# Designing a minibinder for an ArnR1-like winged helix-turn-helix domain

A binder at this site must cover greasy side chains without stranding the polar groups among them. The target, an ArnR1-like winged helix-turn-helix domain-containing protein from Nitrososphaeria, offers helices bearing tryptophan, leucine and isoleucine beside charged residues, and an acidic loop with exposed backbone. Every structure and verdict here reflects a computer's prediction of the interface, and none comes from an experiment.

Target sequence: MKNYEFVRMWVLFHLGYLKSTEKVSESDEVKSFTLIDIWRLLKLSLVYDYPTILELWKLLEDLQHDGLIHIDEDAILSKSHLSITSKGLSFLMNVLKESKTNSDVNKIKERLYDLWAREARLKTPFAPFSLISKEAIKERLEKYLKEIEQGKK

Starting binder: DDEEIDRFLRAVENTPSFDEAIDELLEFLIENSGKSSFSPDRVIKKLKERADKSSDERNKRKLNSVARIVSVLFKDGKDIKLSSILRALAAAA

Predicted starting complex, target first:
């Protein structure tokens, strides 16, 4: 896969955002984020460099093997949800810290948020989020991760 | 129905690789496998018929492999778990 590390980050950031919305529990804003939804969204988001389903599956297995995500493999096709683990959230917190001093990491992070803003405008039924601004996505996720870090003190 | 299957067959043939043919299969199954009119046997039959007519050995192998995947996926019933689909696809690659 040509852009493996970018897609890996893309998956982790999107699942981290989904996790940040679980505190509200009563919100219908965030739809389920299944493996199929991720794959279809990646095809629309990356246009020329999206992974095949087999390439994506291998990446997701790597993430699960590394303990960063969990895949509900027993669910039927439309309900195979993905979730980020506590270790995956810690990984994202470290990316945020590194982005403050590493311009290459910051560029990746900003590219992810730019893509996310485009994705939110697609209005697709399989996307796990609705029309929200780039600033709202960034603020919600980054605030959540900072709160988790402080609570772990 | 046959029109959806025929569109699927053309999509599969137009893919440059087996991995991309699997992408097309997954899209087709997401759209069609929940319909009461969906017949995996009919899909398999049309894939094999198209393979038999092809003079391109790579294309024949691609179409027959996709037919085998469909056969495995629907061997024991209708409620196929996503992990079972992906494992079958990965094993066939």
């Amino acid at each position: 896969m040509k852009n493996y590390e970018f897609v890996r980050m893309w998956v982790l950031f999107h699942l981290g955002y989904l996790k940040s919305t679980e505190k509200v529990s009563e919100s219908d804003e965030v739809k389920s984020f299944t493996l199929i939804d991720i794959w279809r969204l990646l095809k629309l988001s990356l246009v020329y460099d999206y992974p095949t389903i087999l390439e994506l599956w291998k990446l997701l297995e790597d993430l699960q093997h590394d303990g960063l995500i969990h895949i509900d493999e027993d669910a039927i096709l439309s309900k195979s949800h993905l979730s980020i683990t506590s270790k995956g959230l810690s990984f994202l917190m470290n990316v945020l810290k590194e982005s403050k001093t590493n311009s290459d990491v910051n560029k990746i992070k900003e590219r992810l948020y730019d893509l996310w803003a485009r994705e939110a405008r697609l209005k697709t039924p399989f996307a796990p989020f609705s029309l929200i601004s780039k600033e709202a996505i960034k603020e919600r996720l980054e605030k959540y991760l900072k709160e988790i870090e402080q609570g772990k003190k | 129905d046959d029109e959806e299957i025929d569109r699927f067959l053309r999509a599969v043939e137009n893919t440059p690789s087996f991995d991309e043919a699997i992408d097309e299969l997954l899209e087709f199954l997401i759209e069609n496998s929940g319909k009461s009119s969906f017949s995996p046997d009919r899909v398999i039959k049309k894939l094999k018929e198209r393979a038999d007519k092809s003079s391109d050995e790579r294309n024949k192998r691609k179409l027959n492999s996709v037919a085998r995947i469909v056969s495995v996926l629907f061997k024991d019933g209708k409620d196929i778990k996503l992990s079972s689909i992906l494992r079958a696809l990965a094993a066939a690659a």

The 93-residue binder meets the target with its second helix, its fifth helix and the loop leading into the fifth. Each round mutates the baseline, the best binder so far, and is judged against it.

Round 1. Serine in place of Asp23, with glutamine in place of Ile80, is expected to hurt. In the second helix, Asp23 rests against the target's Trp39 and Thr52 and hydrogen-bonds to the backbone of Ile53. Ile80, in the loop, pairs its backbone with that of the target's Leu77. The variant cannot be placed reliably. Serine may be too short to replace the aspartate's bond, but either mutation could be responsible.

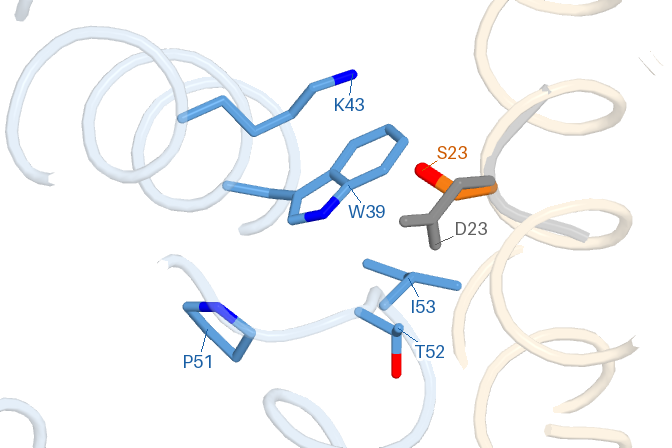
Serine replacing Asp23, overlaid on the baseline pose near target Trp39, Thr52 and Ile53, with the old side chain gray, the new one orange and target residues blue. Dashes in these pictures mark polar contacts in a single prediction; the discussion ignores those that don't recur across predictions.

Round 2. With arginine in place of Leu26, the design scores far below the baseline. Leu26 extends from the second helix onto the target's Trp39 and Ile53, and without it no dependable binding arrangement emerges. Arginine probably fails because it brings charge into a greasy patch, close to the target's already positive Arg40 and Lys43.

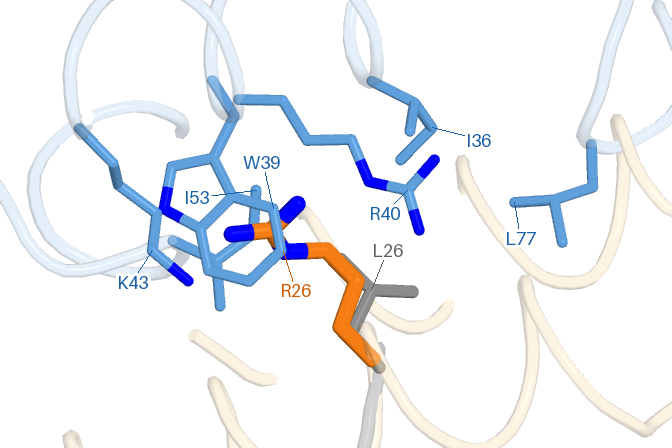
Arginine replacing Leu26, overlaid near target Trp39, Arg40, Lys43 and Ile53.

Round 3. Leucine in place of Asp23 and phenylalanine in place of Leu89 are together expected to hurt badly. Leucine cannot make the aspartate's hydrogen bond to the target's Ile53 backbone, and phenylalanine adds bulk where Leu89, in the fifth helix, meets the target's Leu54. The predicted placement becomes uncertain, and the blame cannot be divided.

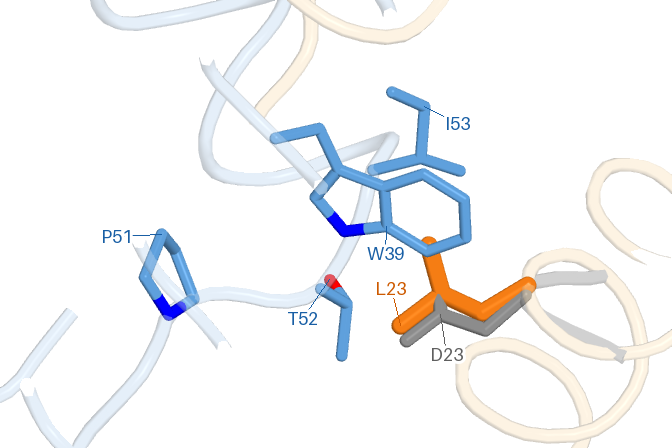
Leucine replacing Asp23, overlaid beside target Trp39, Thr52 and Ile53.

Round 4. Phenylalanine in place of Lys81 scores level with the baseline. The loop lysine lies against the target's Asp74 and Ala75, whereas the ring finds no lasting partner. Binder Leu86 picks up the target's Leu54 as Ile22 lets go of it, and binder Ile80 loses its backbone bond. The lysine's contacts appear dispensable, and the starting design stays.

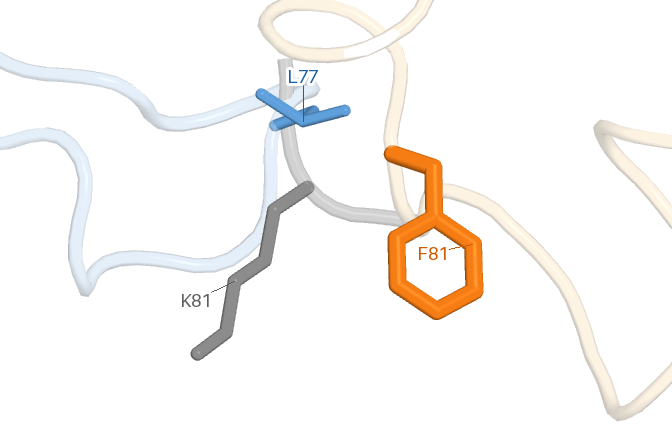
Phenylalanine replacing Lys81, with target Leu77.

Round 5. A variant with phenylalanine in place of Leu82 and threonine in place of Arg87 scores below the baseline. At the start of the fifth helix, Leu82 nestles among the target's Leu35, Ile36, Leu77 and Ser80, while Arg87 forms a salt bridge with the target's Glu73. A rigid ring may crowd the first spot, and threonine cannot supply the charge for the second. With no trustworthy model of the complex, both explanations remain open.

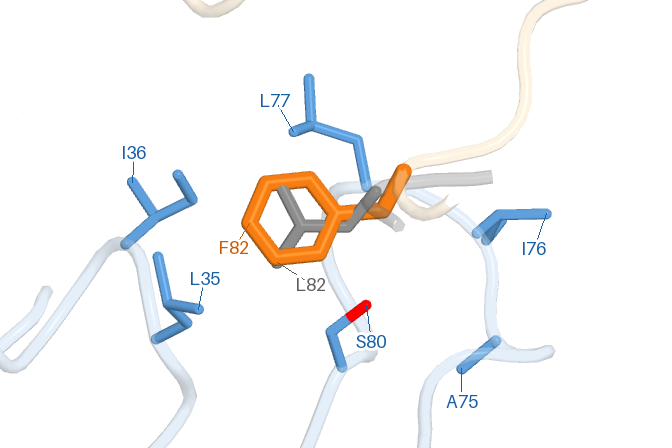
Phenylalanine replacing Leu82, overlaid among target Leu35, Ile36, Leu77 and Ser80.

Round 6. Leucine in place of Ile22, paired with glycine in place of Glu27, is expected to hurt. Ile22 touches the target's Leu54, and Glu27 leans on Trp39 while forming salt bridges with Arg40 and Lys43. The variant's position is poorly defined. Glycine is the more drastic mutation, removing a side chain and possibly loosening the second helix, though its effect is not isolated.

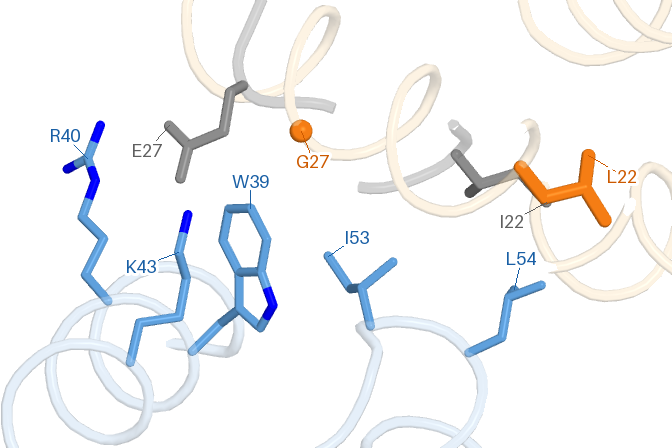
Leucine replacing Ile22 and glycine replacing Glu27, near target Trp39, Arg40, Lys43 and Leu54.

Round 7. Methionine in place of Asp1 and glutamine in place of Ala93 make no appreciable difference. These are the binder's two ends, and neither engages the target consistently before or after. Binder Ile22 slips off the target's Leu54 at no apparent cost, and the mutations are dropped.

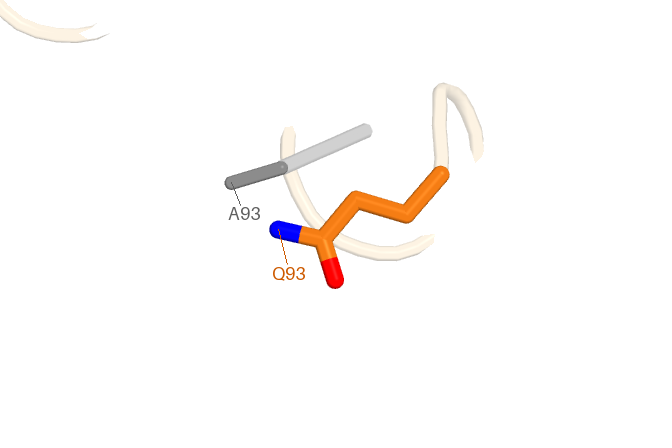
Glutamine replacing Ala93, with no target residue close enough to draw.

Round 8. Alanine in place of Asp19 is expected neither to help nor to hurt. Asp19, in the second helix, lies against the target's Thr52, which alanine only grazes. Binder Ile30 gains contact with the target's Leu77, while the binder's loop loses its backbone bond there and its contact with Ala75. The aspartate seems to contribute little, and the baseline stands.

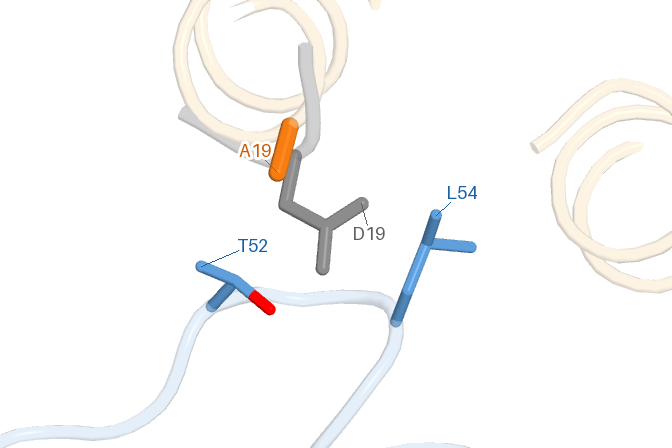
Alanine replacing Asp19, beside target Thr52 and Leu54.

Round 9. With methionine in place of Leu82 and tryptophan in place of Leu86, the design scores about even. Methionine keeps the target's Leu35 and Leu77 and reaches Trp57, but gives up Ile36, Ser80 and a backbone bond to Ala75. Tryptophan, a helical turn along, keeps the leucine's contact with Trp57 and loses Ile53. The larger side chains seem to rearrange the packing without improving it, and neither is kept.

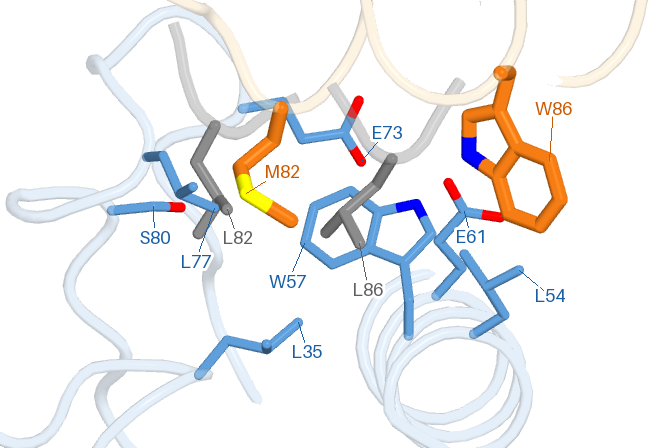
Methionine replacing Leu82 and tryptophan replacing Leu86, near target Leu35, Trp57 and Leu77.

Round 10. Glutamate in place of both Asp19 and Asp23 scores below the baseline. The charges are unchanged, but each side chain is a carbon longer, and the binder no longer settles convincingly beside the target's Thr52 and Ile53. Since position 19 tolerates alanine, suspicion falls on position 23, where a hydrogen bond to backbone may demand the aspartate's exact reach.

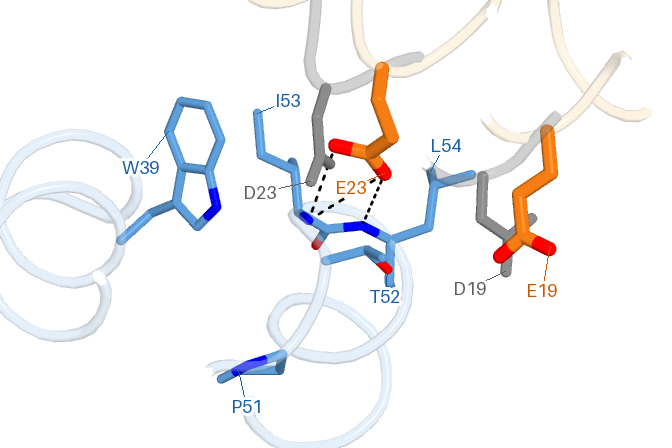
Glutamates replacing Asp19 and Asp23, near target Trp39, Thr52 and Ile53.

Round 11. Glutamate in place of Ile30, with proline in place of Leu82, is expected to hurt severely. Ile30, in the second helix, covers the target's Ile36, an awkward neighbor for a charge. Proline lacks the backbone NH that may underlie Leu82's hydrogen bond with the target's Ala75. Either could explain why the prediction finds no convincing fit.

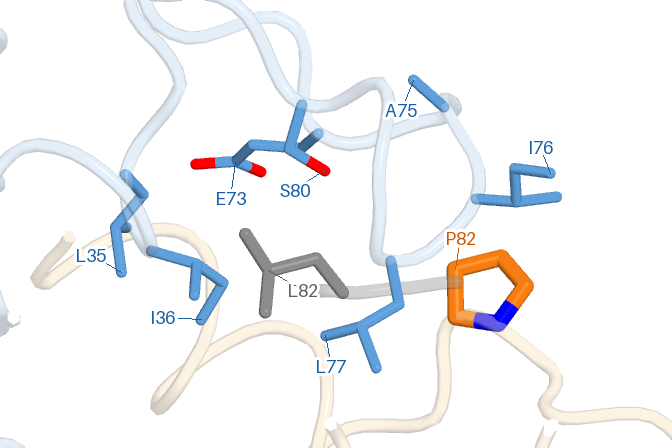
Proline replacing Leu82, overlaid near target Ile36, Ala75 and Leu77.

Round 12. Tyrosine in place of Leu86 leaves the design on a par with the baseline. Like tryptophan, it stays on the target's Trp57 and gives up Ile53, and binder Lys81 loses touch with the target's Ala75. There seems to be room for a ring here, but this one brings no gain and is set aside.

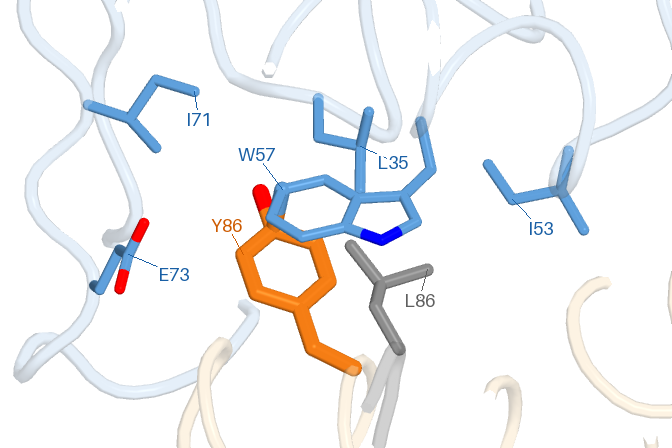
Tyrosine replacing Leu86, near target Ile53, Trp57 and Glu73.

Round 13. Arginine in place of Lys81, together with phenylalanine in place of Leu86, scores above the baseline. Arginine only brushes the target from Asp74 to Leu77, where lysine lay against Asp74 and Ala75. Phenylalanine meets Trp57, much as the other rings do, and binder Asp19 now sits near the like-charged target Glu55. These contacts do not explain the gain or assign it to either mutation. Both enter the baseline.

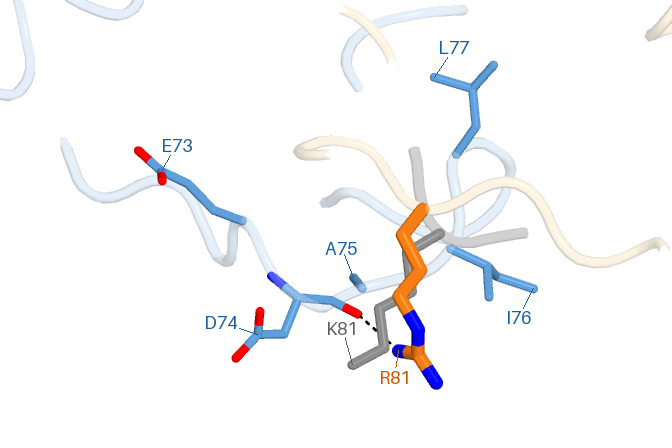
Arginine replacing Lys81, along target Glu73 through Leu77.

Round 14. Histidine in place of Ile30 and leucine in place of Ile80 are expected to help greatly. In this baseline Ile30 touches the target's Ile36 and Arg40, whereas histidine spans Thr34, Ile36, Leu77 and Ser78. Leu80 keeps the backbone bond to the target's Leu77, though not the packing against it. Binder Leu82 adds a backbone bond with the target's Glu73, Asp19 moves clear of Glu55, and binder Leu26 and Glu27 leave Trp39. A small polar ring plausibly suits this mix of hydroxyls and hydrocarbon, but the credit belongs to the pair, and both are carried forward.

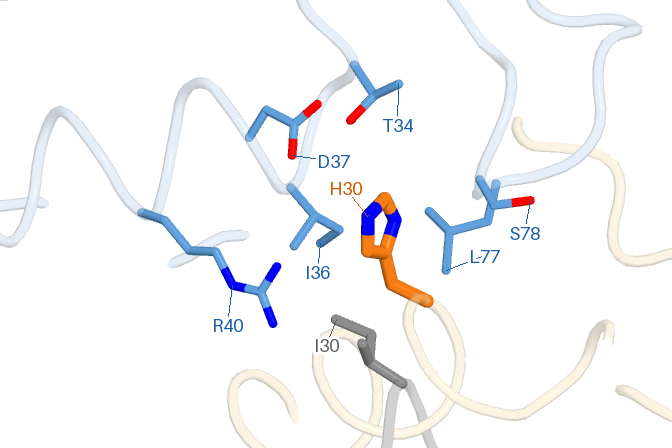
Histidine replacing Ile30, among target Thr34, Ile36, Leu77 and Ser78.

Round 15. Glycine in place of Leu82 scores above the new baseline. The leucine's packing on the target's Trp57, Glu73 and Ser80 disappears, as does its backbone bond with Ala75, leaving a hydrogen bond from glycine's backbone to Glu73. Binder Ser83 also loses its bonds to Glu73. In exchange, binder His30 hydrogen-bonds to the target's Ser78 and touches Lys79, and binder Leu26 reaches Leu54. Removing the side chain may let the binder seat itself better elsewhere. Gly82 joins the baseline.

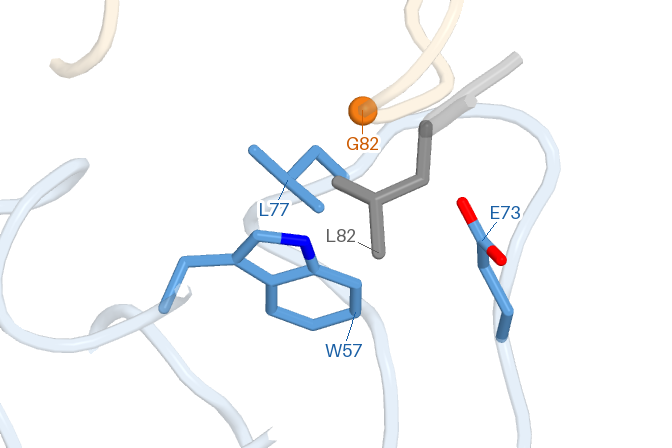
Glycine replacing Leu82, near target Trp57, Glu73 and Leu77.

Round 16. Isoleucine in place of Glu27, with serine in place of Asp76, scores much the same as the baseline. Position 27 trades a salt bridge with the target's Arg40 for packing on Trp39, while binder position 76, in a loop, has no regular partner in either form. The exchange looks even, perhaps helped by binder Glu31, which also pairs with Arg40 in the baseline. Neither mutation is adopted.

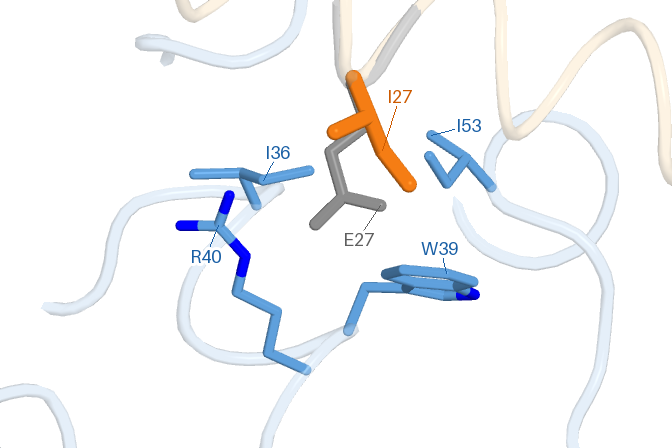
Isoleucine replacing Glu27, near target Trp39 and Arg40.

Round 17. Tryptophan in place of His30 is expected to hurt a great deal. Histidine fits against the target's Ile36, Ser78 and Lys79 and hydrogen-bonds to Ser78, whereas the variant cannot be positioned with any assurance. Tryptophan can also donate a hydrogen bond, but its double ring is probably too large to do so in the same space.

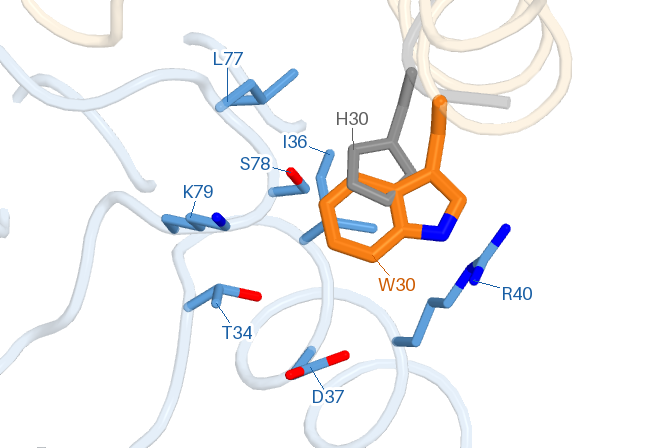
Tryptophan replacing His30, near target Ile36, Ser78 and Lys79.

Round 18. Phenylalanine in place of His30 scores far below the baseline. Its ring touches the target's Ile36 and Leu77, but the contacts with Ser78 and Lys79 vanish, hydrogen bond included. Binder Leu80 also loses its packing on the target's Ile76, and Arg81 and Gly82 lose their bonds to Ala75 and Glu73. Taken with tryptophan, this suggests that histidine's small size and polarity matter more than aromatic character.

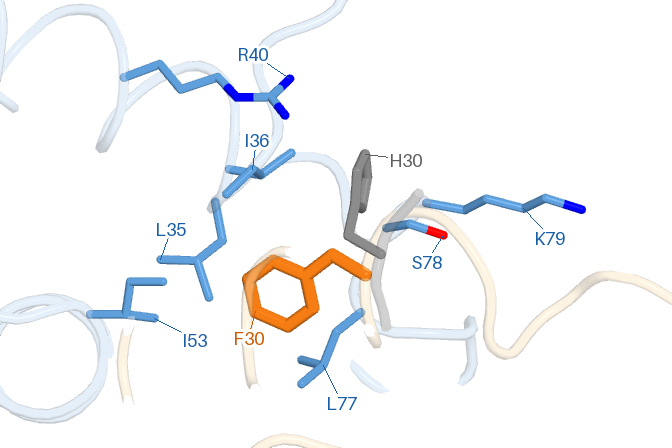
Phenylalanine replacing His30, near target Ile36, Leu77 and Ser78.

The best design overall comes from round 15. It carries His30, Leu80, Arg81, Gly82 and Phe86, scores far above the start, and has a confidently predicted interface.

Final binder: DDEEIDRFLRAVENTPSFDEAIDELLEFLHENSGKSSFSPDRVIKKLKERADKSSDERNKRKLNSVARIVSVLFKDGKDLRGSSIFRALAAAA

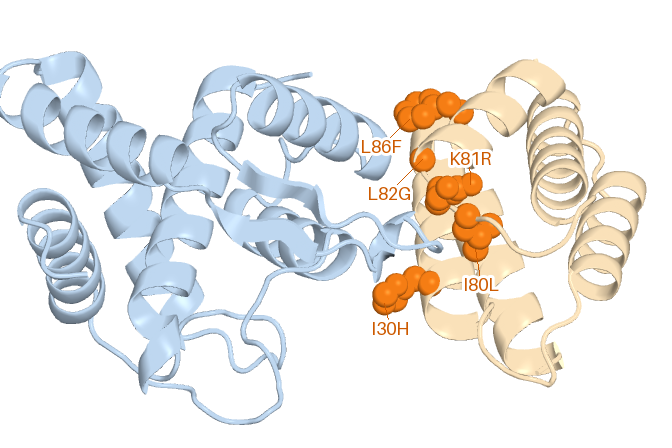
The final complex, with the target pale blue, the binder pale orange and the side chains that differ from the start as orange spheres.

For this target, the predictions favor a hydrophobic center, with binder Ile22, Leu26, Ile85 and Phe86 covering the target's Ile53, Leu54, Trp57 and Leu77. Around it they favor well-placed polar groups: Asp23 bonding to the target's Ile53 backbone, and a compact His30 bonding to Ser78. Every variant that replaces Asp23 scores lower, although each carries a second mutation. Binder Glu27 and Glu31 meet the target's Arg40, but position 27 also accepts isoleucine.

Along the target's Glu73 to Leu77, the favored grip relies largely on backbone hydrogen bonds from binder positions 80 to 82, with glycine preferred over leucine at 82 once the other mutations are present. The predictions warn most clearly against arginine at 26 and larger rings at 30. Less certainly, because the mutations come in pairs, they also discourage glycine at 27, glutamate at 30, and proline or phenylalanine at 82.